# Shaping a nanobody against UPF0235 protein TEU_07805

The nanobody covers a patch of strands and loops on UPF0235 protein TEU_07805, where an exposed tryptophan lies among many charged side chains. Every structure and outcome here is computed, and none is measured.

Target sequence: MGAKFLKDTKDGALLLIYVQPKAKKNGIEGVDEWRGRLKVRIQAPPVEGKANREVVKFFSKMLGADVEIVGGETSREKTLLIRGLSAEEVRKKLGL

Starting nanobody: QVQLVETGGGSVQAGDSLTLSCAASERLSRFEAIGWYRQVPGKEREPVAALETDDGSTNYADSVEGRFTISRDNAKNTMYLRMSSLKPEDTAVYYCAAERTGPDGSTYIYWGQGTQVTVSS

This is the structural model for those sequences.
Amino acid sequence: MGAKFLKDTKDGALLLIYVQPKAKKNGIEGVDEWRGRLKVRIQAPPVEGKANREVVKFFSKMLGADVEIVGGETSREKTLLIRGLSAEEVRKKLGL
Amino acid sequence: QVQLVETGGGSVQAGDSLTLSCAASERLSRFEAIGWYRQVPGKEREPVAALETDDGSTNYADSVEGRFTISRDNAKNTMYLRMSSLKPEDTAVYYCAAERTGPDGSTYIYWGQGTQVTVSS
């Protein structure tokens, strides 16, 4: 039942995340069912531009796809567009 | 010391509405998320509703979507759960909850004492 944080779209998949900055290393913490988001630790200071760039870098490398923040640029709750992959492909690549 | 105090629980009949309140000892903006869990005896505490304090976005458990509404009044440091179209399976102890990220990145969840909601057929 992790479908709430992953959705298919015409251009790929939407991935709903919750970002915790100031981590010692980047990583997926797990599914936050209360929020309906994937909880992610990000190695960046809590300066919005830096955290956003690190988020995009982390997921682009992990998924082998173009990643764009399409919602929540100034928020810990972010929506990512993963271009060219389905929600199921993203789920498999995240090991979920 | 964060304190969360629930009120508004009680016994109602199926189809009724009930609104729970939770007063916090701090401004709600001091938490990243606020919301509600519930627990049926013998089962694990389960999420019900969450509200992100920065932008007001919400999430609901599938079993309550469309029937329950979380809201807040920042001036009163109070969150609410309006429960409509109640069913016997909504019978549980309801806990308000608030999440804060600590200085070391750790997540802390603060809990209220719980309030009983009982829904009869």
């Amino acid at each position: 039942m992790g479908a709430k944080f992953l959705k298919d779209t015409k251009d790929g998949a939407l991935l709903l995340i919750y970002v915790q900055p100031k981590a010692k290393k980047n990583g997926i913490e797990g599914v936050d069912e209360w929020r309906g988001r994937l909880k992610v630790r990000i190695q960046a200071p809590p300066v919005e531009g830096k955290a956003n760039r690190e988020v995009v870098k982390f997921f682009s490398k992990m998924l082998g796809a173009d990643v764009e923040i399409v919602g929540g640029e100034t928020s810990r709750e972010k929506t990512l567009l993963i271009r060219g992959l389905s929600a199921e492909e993203v789920r498999k690549k995240l090991g979920l | 010391q964060v304190q969360l105090v629930e009120t508004g629980g009680g016994s109602v009949q199926a189809g009724d509405s009930l609104t729970l309140s939770c007063a916090a000892s701090e401004r709600l903006s001091r938490f990243e998320a606020i919301g509600w869990y519930r627990q049926v005896p013998g089962k694990e505490r389960e999420p019900v509703a969450a509200l992100e304090t920065d932008d007001g976005s919400t999430n609901y458990a599938d079993s309550v979507e469309g029937r329950f509404t979380i809201s807040r009044d920042n001036a009163k440091n109070t969150m609410y759960l309006r429960m409509s179209s109640l069913k016997p399976e909504d019978t549980a102890v309801y806990y308000c909850a608030a999440e804060r990220t600590g200085p070391d990145g750790s997540t802390y969840i603060y809990w209220g004492q719980g309030t009983q909601v009982t829904v009869s057929s």

Numbering runs sequentially along each chain, not by an antibody scheme. Mutations always belong to the binder, whose variable loops are CDR1, CDR2 and CDR3. Each design is compared with the baseline, the best design so far, initially the starting nanobody.

## 1. Positions 54 and 98

Problem: What does D54M/A98P do to computed binding?

Solution: It goes down sharply, and no reliable complex emerges. In the baseline, CDR2 Asp54 hydrogen-bonds to target Ser75 near the like-charged Glu77, while CDR3 Ala98 grazes target Trp34. Methionine gives up that hydrogen bond and proline restricts the backbone, but their effects cannot be separated.

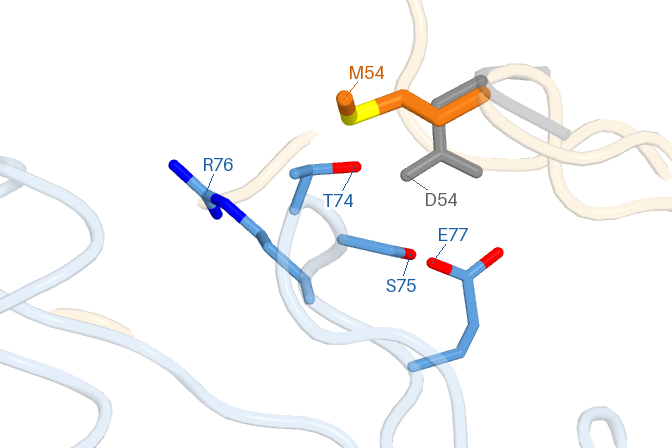
D54M overlaid on the earlier pose near target Ser75 and Glu77, with the old side chain gray, the new one orange and target residues blue. In every panel, a dashed line is a polar contact in that particular model; a bond that most other predictions lack is treated as absent in the text.

## 2. Positions 35 and 59

Problem: How does G35P/N59Y compare with the baseline?

Solution: It ranks worse, with an uncertain placement. CDR1 Gly35 lightly touches target Trp34. CDR2 Asn59 hydrogen-bonds to the backbone of target Glu33 and Trp34 and rests against Arg35. A bulky tyrosine may not reproduce those bonds, and proline may distort the binder.

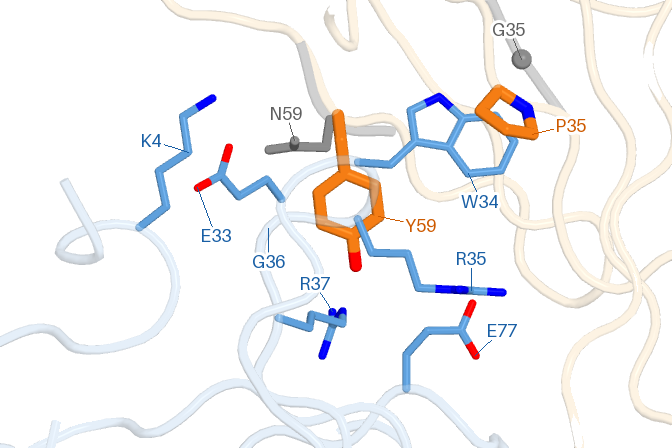
N59Y and G35P overlaid on the earlier pose near target Glu33, Trp34 and Arg35.

## 3. Positions 50 and 59

Problem: What follows from A50P/N59G in CDR2?

Solution: The pair is predicted to be very damaging, leaving no trustworthy pose. Ala50 normally lies against target Trp34, whose backbone Asn59 holds. Glycine removes the bonding amide and proline removes a backbone hydrogen-bond donor, so either could loosen the hold on this loop.

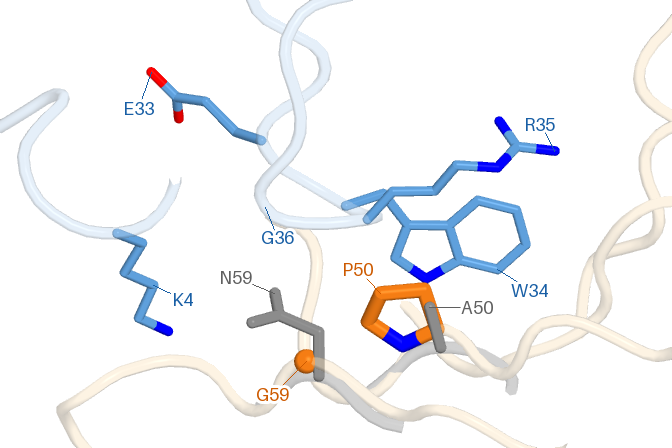
N59G and A50P overlaid on the earlier pose beside target Glu33, Trp34 and Arg35.

## 4. Position 105

Problem: How does G105L fare in CDR3?

Solution: It ranks worse, and its docking is unclear. Gly105 makes a backbone hydrogen bond to target Arg41. Leucine could in principle make that bond too, so the contacts do not explain the loss.

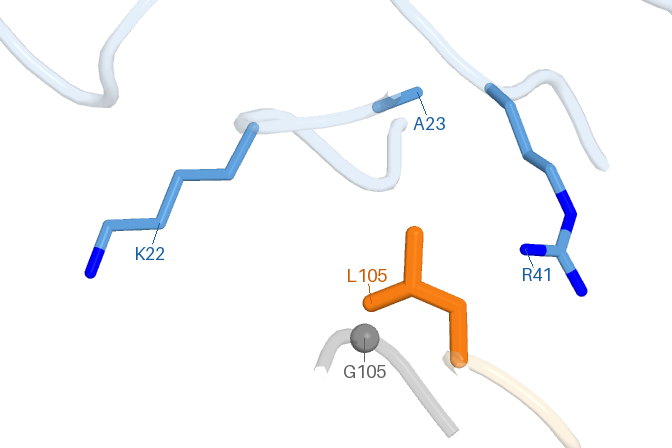
G105L near target Lys22, Ala23 and Arg41.

## 5. Positions 33 and 34

Problem: What is the effect of A33Q/I34L in CDR1?

Solution: Computed binding falls steeply, with no dependable arrangement of the chains. Binder Ala33 sits against target Trp34, which binder Ile34 only brushes. A longer, polar glutamine may crowd the ring, although leucine could share the blame.

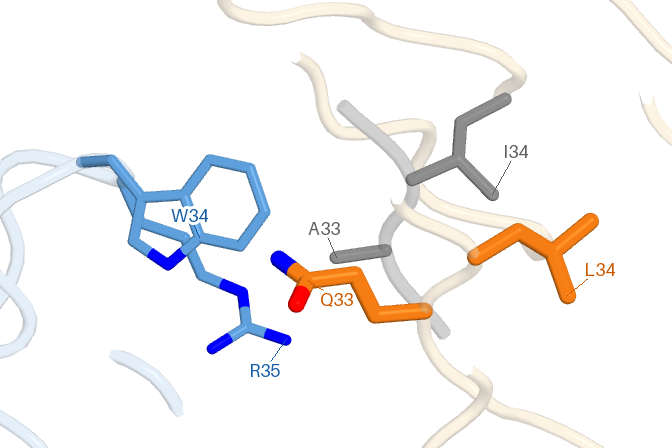
A33Q and I34L beside target Trp34 and Arg35.

## 6. Position 35

Problem: What does G35P do by itself?

Solution: It is predicted to be very harmful, and the pose is unresolved. Binder Gly35 has little contact with target Trp34 to lose, but its neighbors Ala33, Trp36 and Tyr37 all engage that residue. Proline plausibly disturbs the strand that positions them.

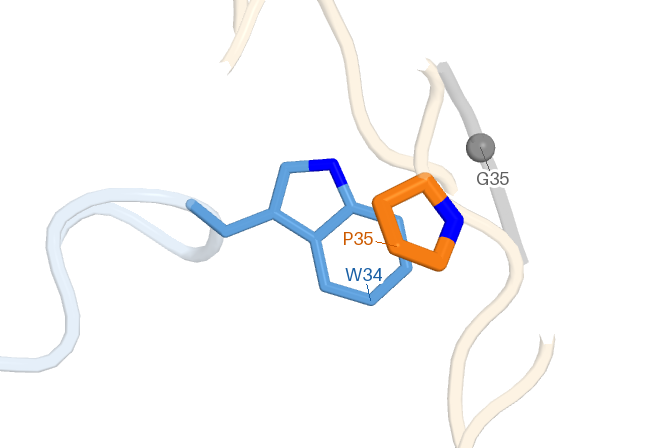
G35P overlaid on the earlier pose next to target Trp34.

## 7. Positions 33 and 107

Problem: Where does A33L/T107S rank?

Solution: It ranks far worse, without a credible complex. Binder Ala33 contacts target Trp34, and CDR3 Thr107 hydrogen-bonds to target Gln20. Serine retains a hydroxyl, so suspicion falls more on leucine crowding the tryptophan, though neither mutation is tested alone.

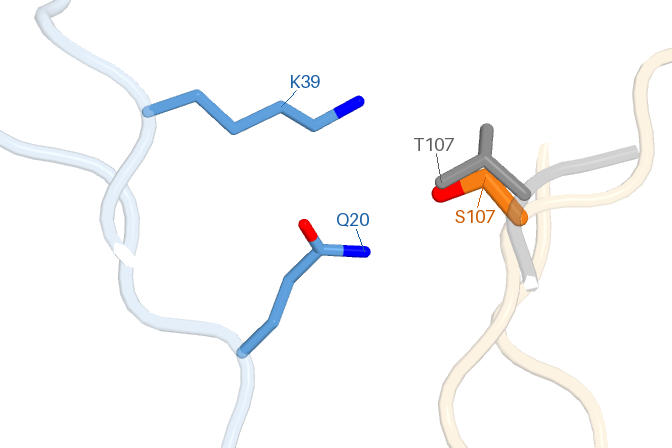
T107S overlaid on the earlier pose near target Gln20 and Lys39.

## 8. Positions 54 and 105

Problem: How does computed binding respond to D54G/G105F?

Solution: It drops heavily, and the binder's placement is doubtful. Glycine cannot supply Asp54's side-chain hydrogen bond to target Ser75, while phenylalanine adds a large ring where Gly105's backbone meets target Arg41. Which change matters more is unknown.

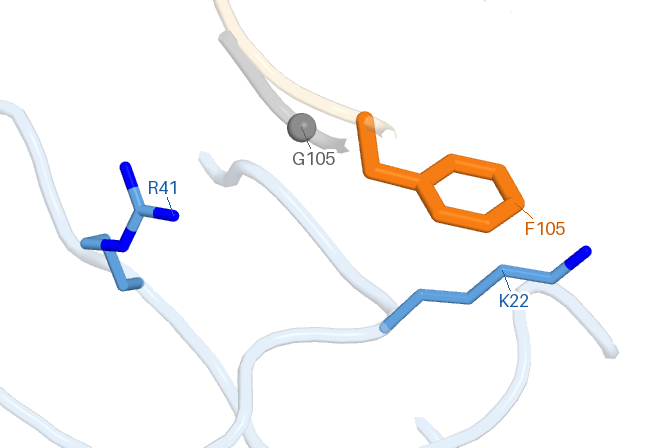
G105F near target Lys22 and Arg41.

## 9. Positions 99 and 105

Problem: What comes of E99Y/G105A in CDR3?

Solution: The combination is predicted to be severely damaging and yields no settled pose. Glu99 forms salt bridges with target Arg35 and Lys39, despite lying near target Asp32. Losing that charge is a likely cost, though alanine also alters Gly105's site by target Arg41.

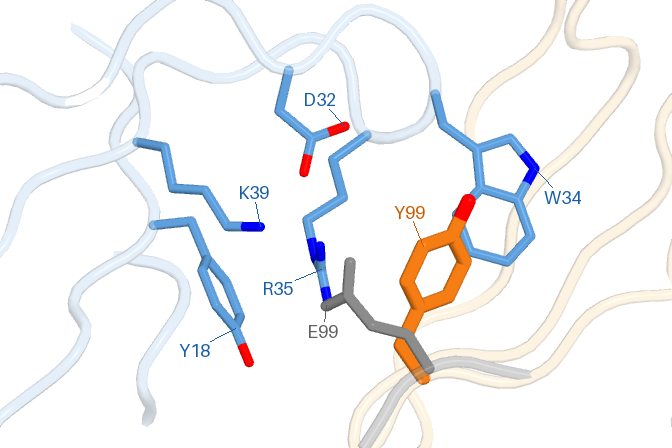
E99Y overlaid on the earlier pose among target Asp32, Arg35 and Lys39.

## 10. Position 52

Problem: What happens with E52H in CDR2?

Solution: Computed binding goes far down, and no convincing complex forms. Glu52 lies against target Arg35 and Glu77, attracted by the arginine and repelled by the glutamate. Histidine gives up the salt bridge, and its rigid ring may fit this spot less well than a flexible chain.

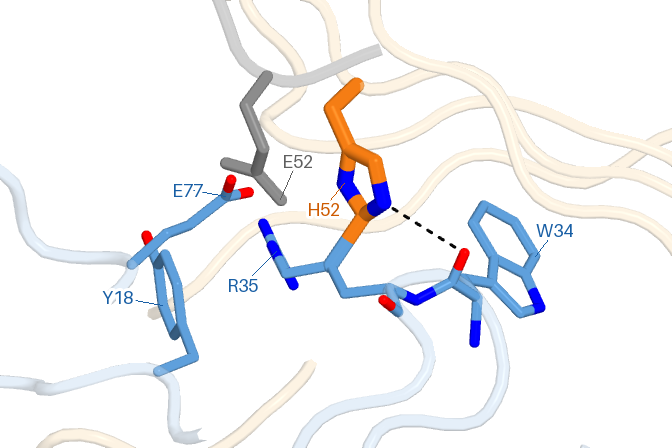
E52H near target Arg35 and Glu77.

## 11. Positions 50 and 101

Problem: How does A50Y/T101E perform?

Solution: It ranks much worse, with no reliable pose. Ala50 touches target Trp34, and CDR3 Thr101 hydrogen-bonds to target Arg76. Glutamate could suit an arginine, so tyrosine crowding the tryptophan is the easier explanation, but an unproven one.

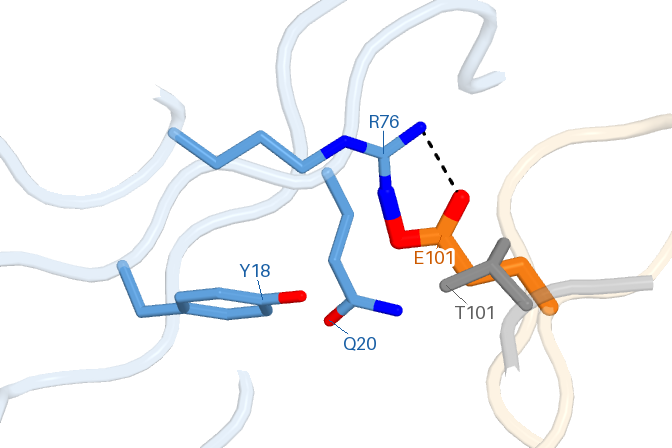
T101E near target Tyr18, Gln20 and Arg76.

## 12. Positions 54 and 59

Problem: What is predicted for D54H/N59D?

Solution: The pair is predicted to be strongly harmful, leaving the docking uncertain. Histidine replaces Asp54, the partner of target Ser75. Aspartate keeps Asn59's shape but cannot donate hydrogen bonds to backbone carbonyls, which may weaken the hold on target Glu33 and Trp34.

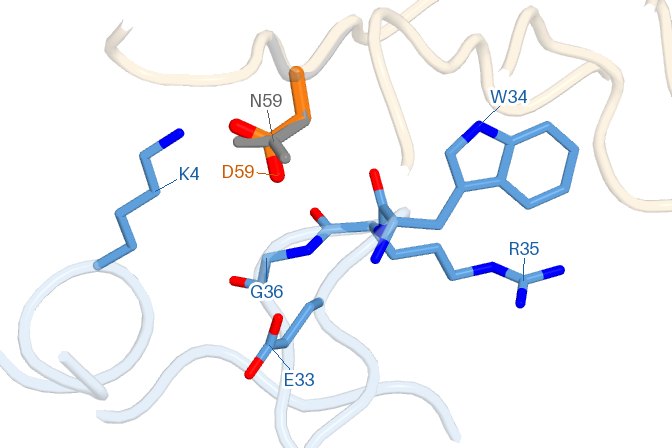
N59D overlaid on the earlier pose near target Glu33, Trp34 and Arg35.

## 13. Position 99

Problem: What difference does E99D make?

Solution: It is predicted to be advantageous and becomes the baseline. The shorter Asp99 keeps the salt bridge to target Arg35, drops the one to Lys39 and, in this model, avoids target Asp32. Elsewhere, CDR1 Glu32 gains a hydrogen bond to target Tyr18 and a salt bridge to Arg76. Shortening the acid may let the loops settle more favorably.

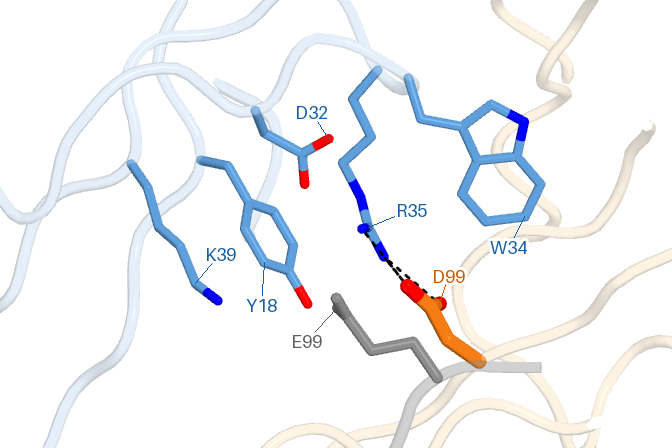
E99D among target Tyr18, Asp32, Arg35 and Lys39.

## 14. Positions 52 and 99

Problem: How does E52I/D99N rank against this baseline?

Solution: It ranks far worse, and its pose cannot be trusted. Glu52 now pairs with target Arg35 and Arg37, and Asp99 with Arg35. Neutralizing both leaves Arg35 without these acidic partners, and branched isoleucine may also fit poorly.

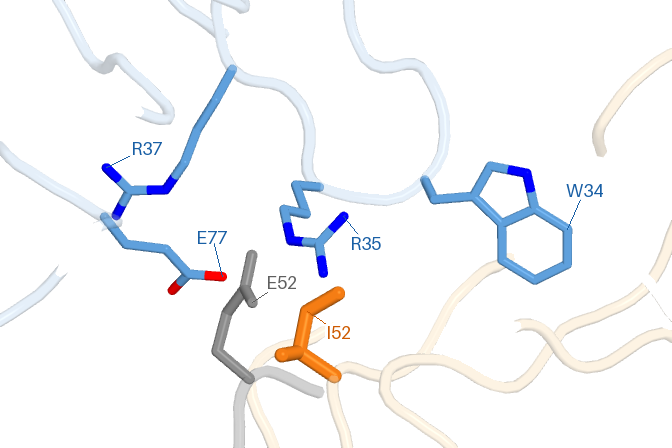
E52I near target Arg35, Arg37 and Glu77.

## 15. Positions 32 and 105

Problem: What does E32Q/G105M bring?

Solution: It is predicted to be tolerated, ranking about the same, and is not kept. Binder Gln32 retains the hydrogen bond to target Tyr18 but loses the salt bridge to Arg76. Met105 leans against target Pro21 and Lys22, whereas Gly105 only skimmed Gln20. The gain and loss may cancel, or both may be minor.

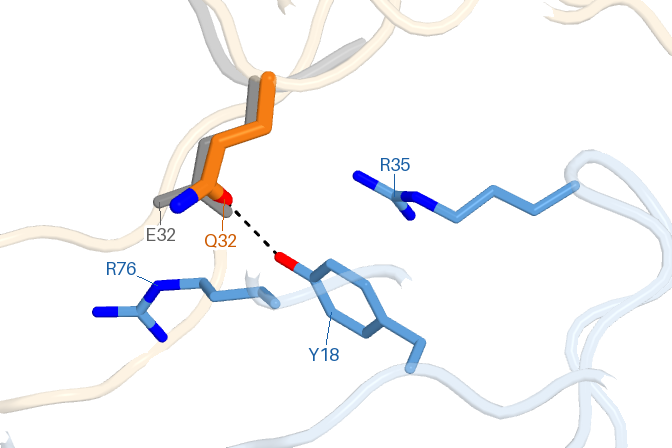
E32Q near target Tyr18, Arg35 and Arg76.

## 16. Positions 52 and 55

Problem: What is the outcome of E52M/D55S in CDR2?

Solution: Computed binding goes up greatly, and both mutations join the baseline. Glu52 and Asp55 each placed negative charge near target Glu77. Met52 gives up the salt bridges but still nestles against target Arg35 and Glu77, while Ser55 and binder Ser57 now hydrogen-bond to Glu77.

Binder Asp54 and Thr101 lose their bonds to target Ser75 and Arg76, respectively. Turning repulsion into hydrogen bonding probably outweighs these losses, though neither mutation can be credited alone.

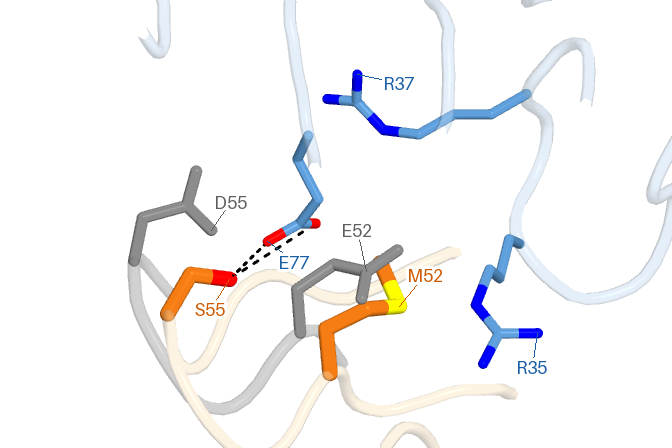
E52M and D55S near target Arg35, Arg37 and Glu77.

## 17. Positions 101 and 105

Problem: How does T101H/G105L fare in CDR3?

Solution: It is predicted to be helpful and is carried forward. His101 keeps the hydrogen bond that Thr101 now makes to target Gln20 and adds one to Lys39. Where glycine grazed Gln20, Leu105 fits against target Gln20, Ala23 and Arg41, with a backbone hydrogen bond to Arg41.

G105L alone ranked worse in the starting nanobody, so its value seems to depend on His101 or the intervening mutations.

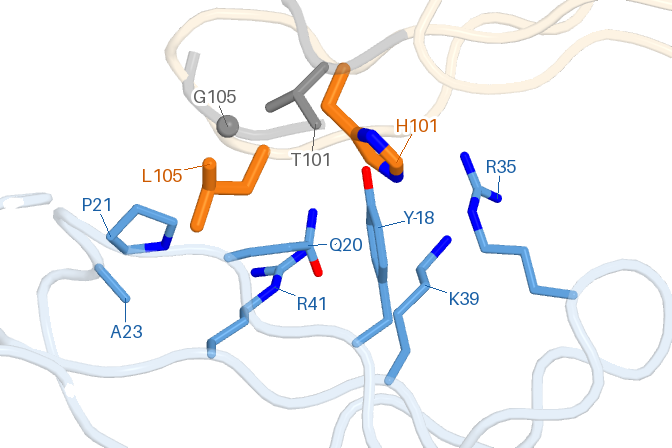
G105L and T101H near target Gln20, Ala23, Lys39 and Arg41.

## 18. Positions 35 and 99

Problem: What results from G35N/D99E?

Solution: It is predicted to be highly damaging, with no dependable pose. Asp99 bridges to target Arg35 and touches Trp34, though it is again near target Asp32. Glutamate here still allowed the starting complex, so asparagine replacing binder Gly35 beside target Trp34 is the stronger suspect.

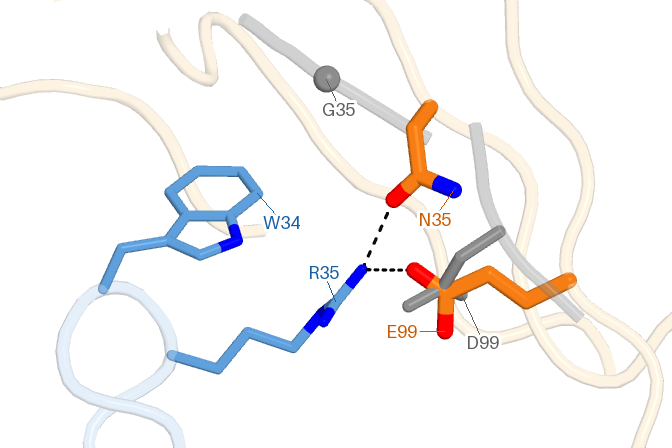
D99E and G35N beside target Trp34 and Arg35.

## 19. Positions 59 and 101

Problem: How does N59S/H101R compare?

Solution: It ranks worse and is not kept. Ser59 hydrogen-bonds to the backbone of target Trp34 and Arg35 but lacks Asn59's bonds to target Lys4 and Glu33. Arg101 touches target Gln20 and bonds to the Pro21 backbone, giving up histidine's bonds to Gln20 and Lys39. Leu105 also loses its packing, suggesting that the CDR3 tip shifts.

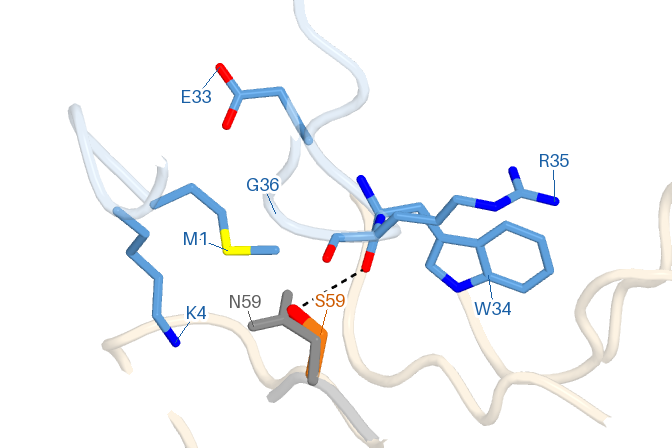
N59S near target Lys4, Glu33, Trp34 and Arg35.

## What this target wants

The best design is number 17, carrying E52M/D55S/E99D/T101H/G105L. It ranks far better than the start, and its interface is predicted with confidence.

Final nanobody: QVQLVETGGGSVQAGDSLTLSCAASERLSRFEAIGWYRQVPGKEREPVAALMTDSGSTNYADSVEGRFTISRDNAKNTMYLRMSSLKPEDTAVYYCAADRHGPDLSTYIYWGQGTQVTVSS

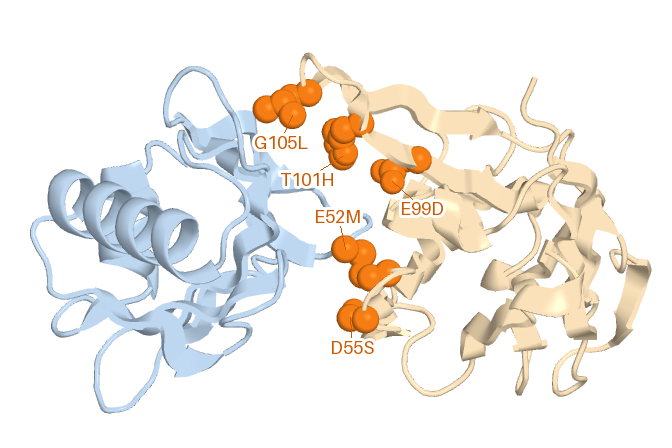
The final complex, with the target pale blue, the binder pale orange and side chains that differ from the start as orange spheres.

The predictions favor enclosing target Trp34 with the binder's small Ala33, Ala50 and Ala97, alongside framework Tyr37 and Pro47, with glycine retained at 35. Binder Trp36, Ala49 and Asn59 secure that loop through hydrogen bonds involving backbone atoms, while Asp62 and Glu65 pair with target Lys4.

Charge is best matched locally. The models favor a short acid at binder position 99 for target Arg35, but neutral residues facing target Glu77: flexible methionine at 52 and serine hydroxyls at 55 and 57. Binder position 32 reaches target Tyr18 with either glutamate or glutamine. In CDR3, hydrogen-bonding His101 and hydrophobic Leu105 together cover target Gln20, Ala23, Lys39 and Arg41.

The predictions disfavor proline at binder position 35, histidine at 52 and clustered acids facing target Glu77. Less certainly, since the evidence comes from paired mutations, they argue against bulk around target Trp34, replacing Asn59 and removing the charge at 99.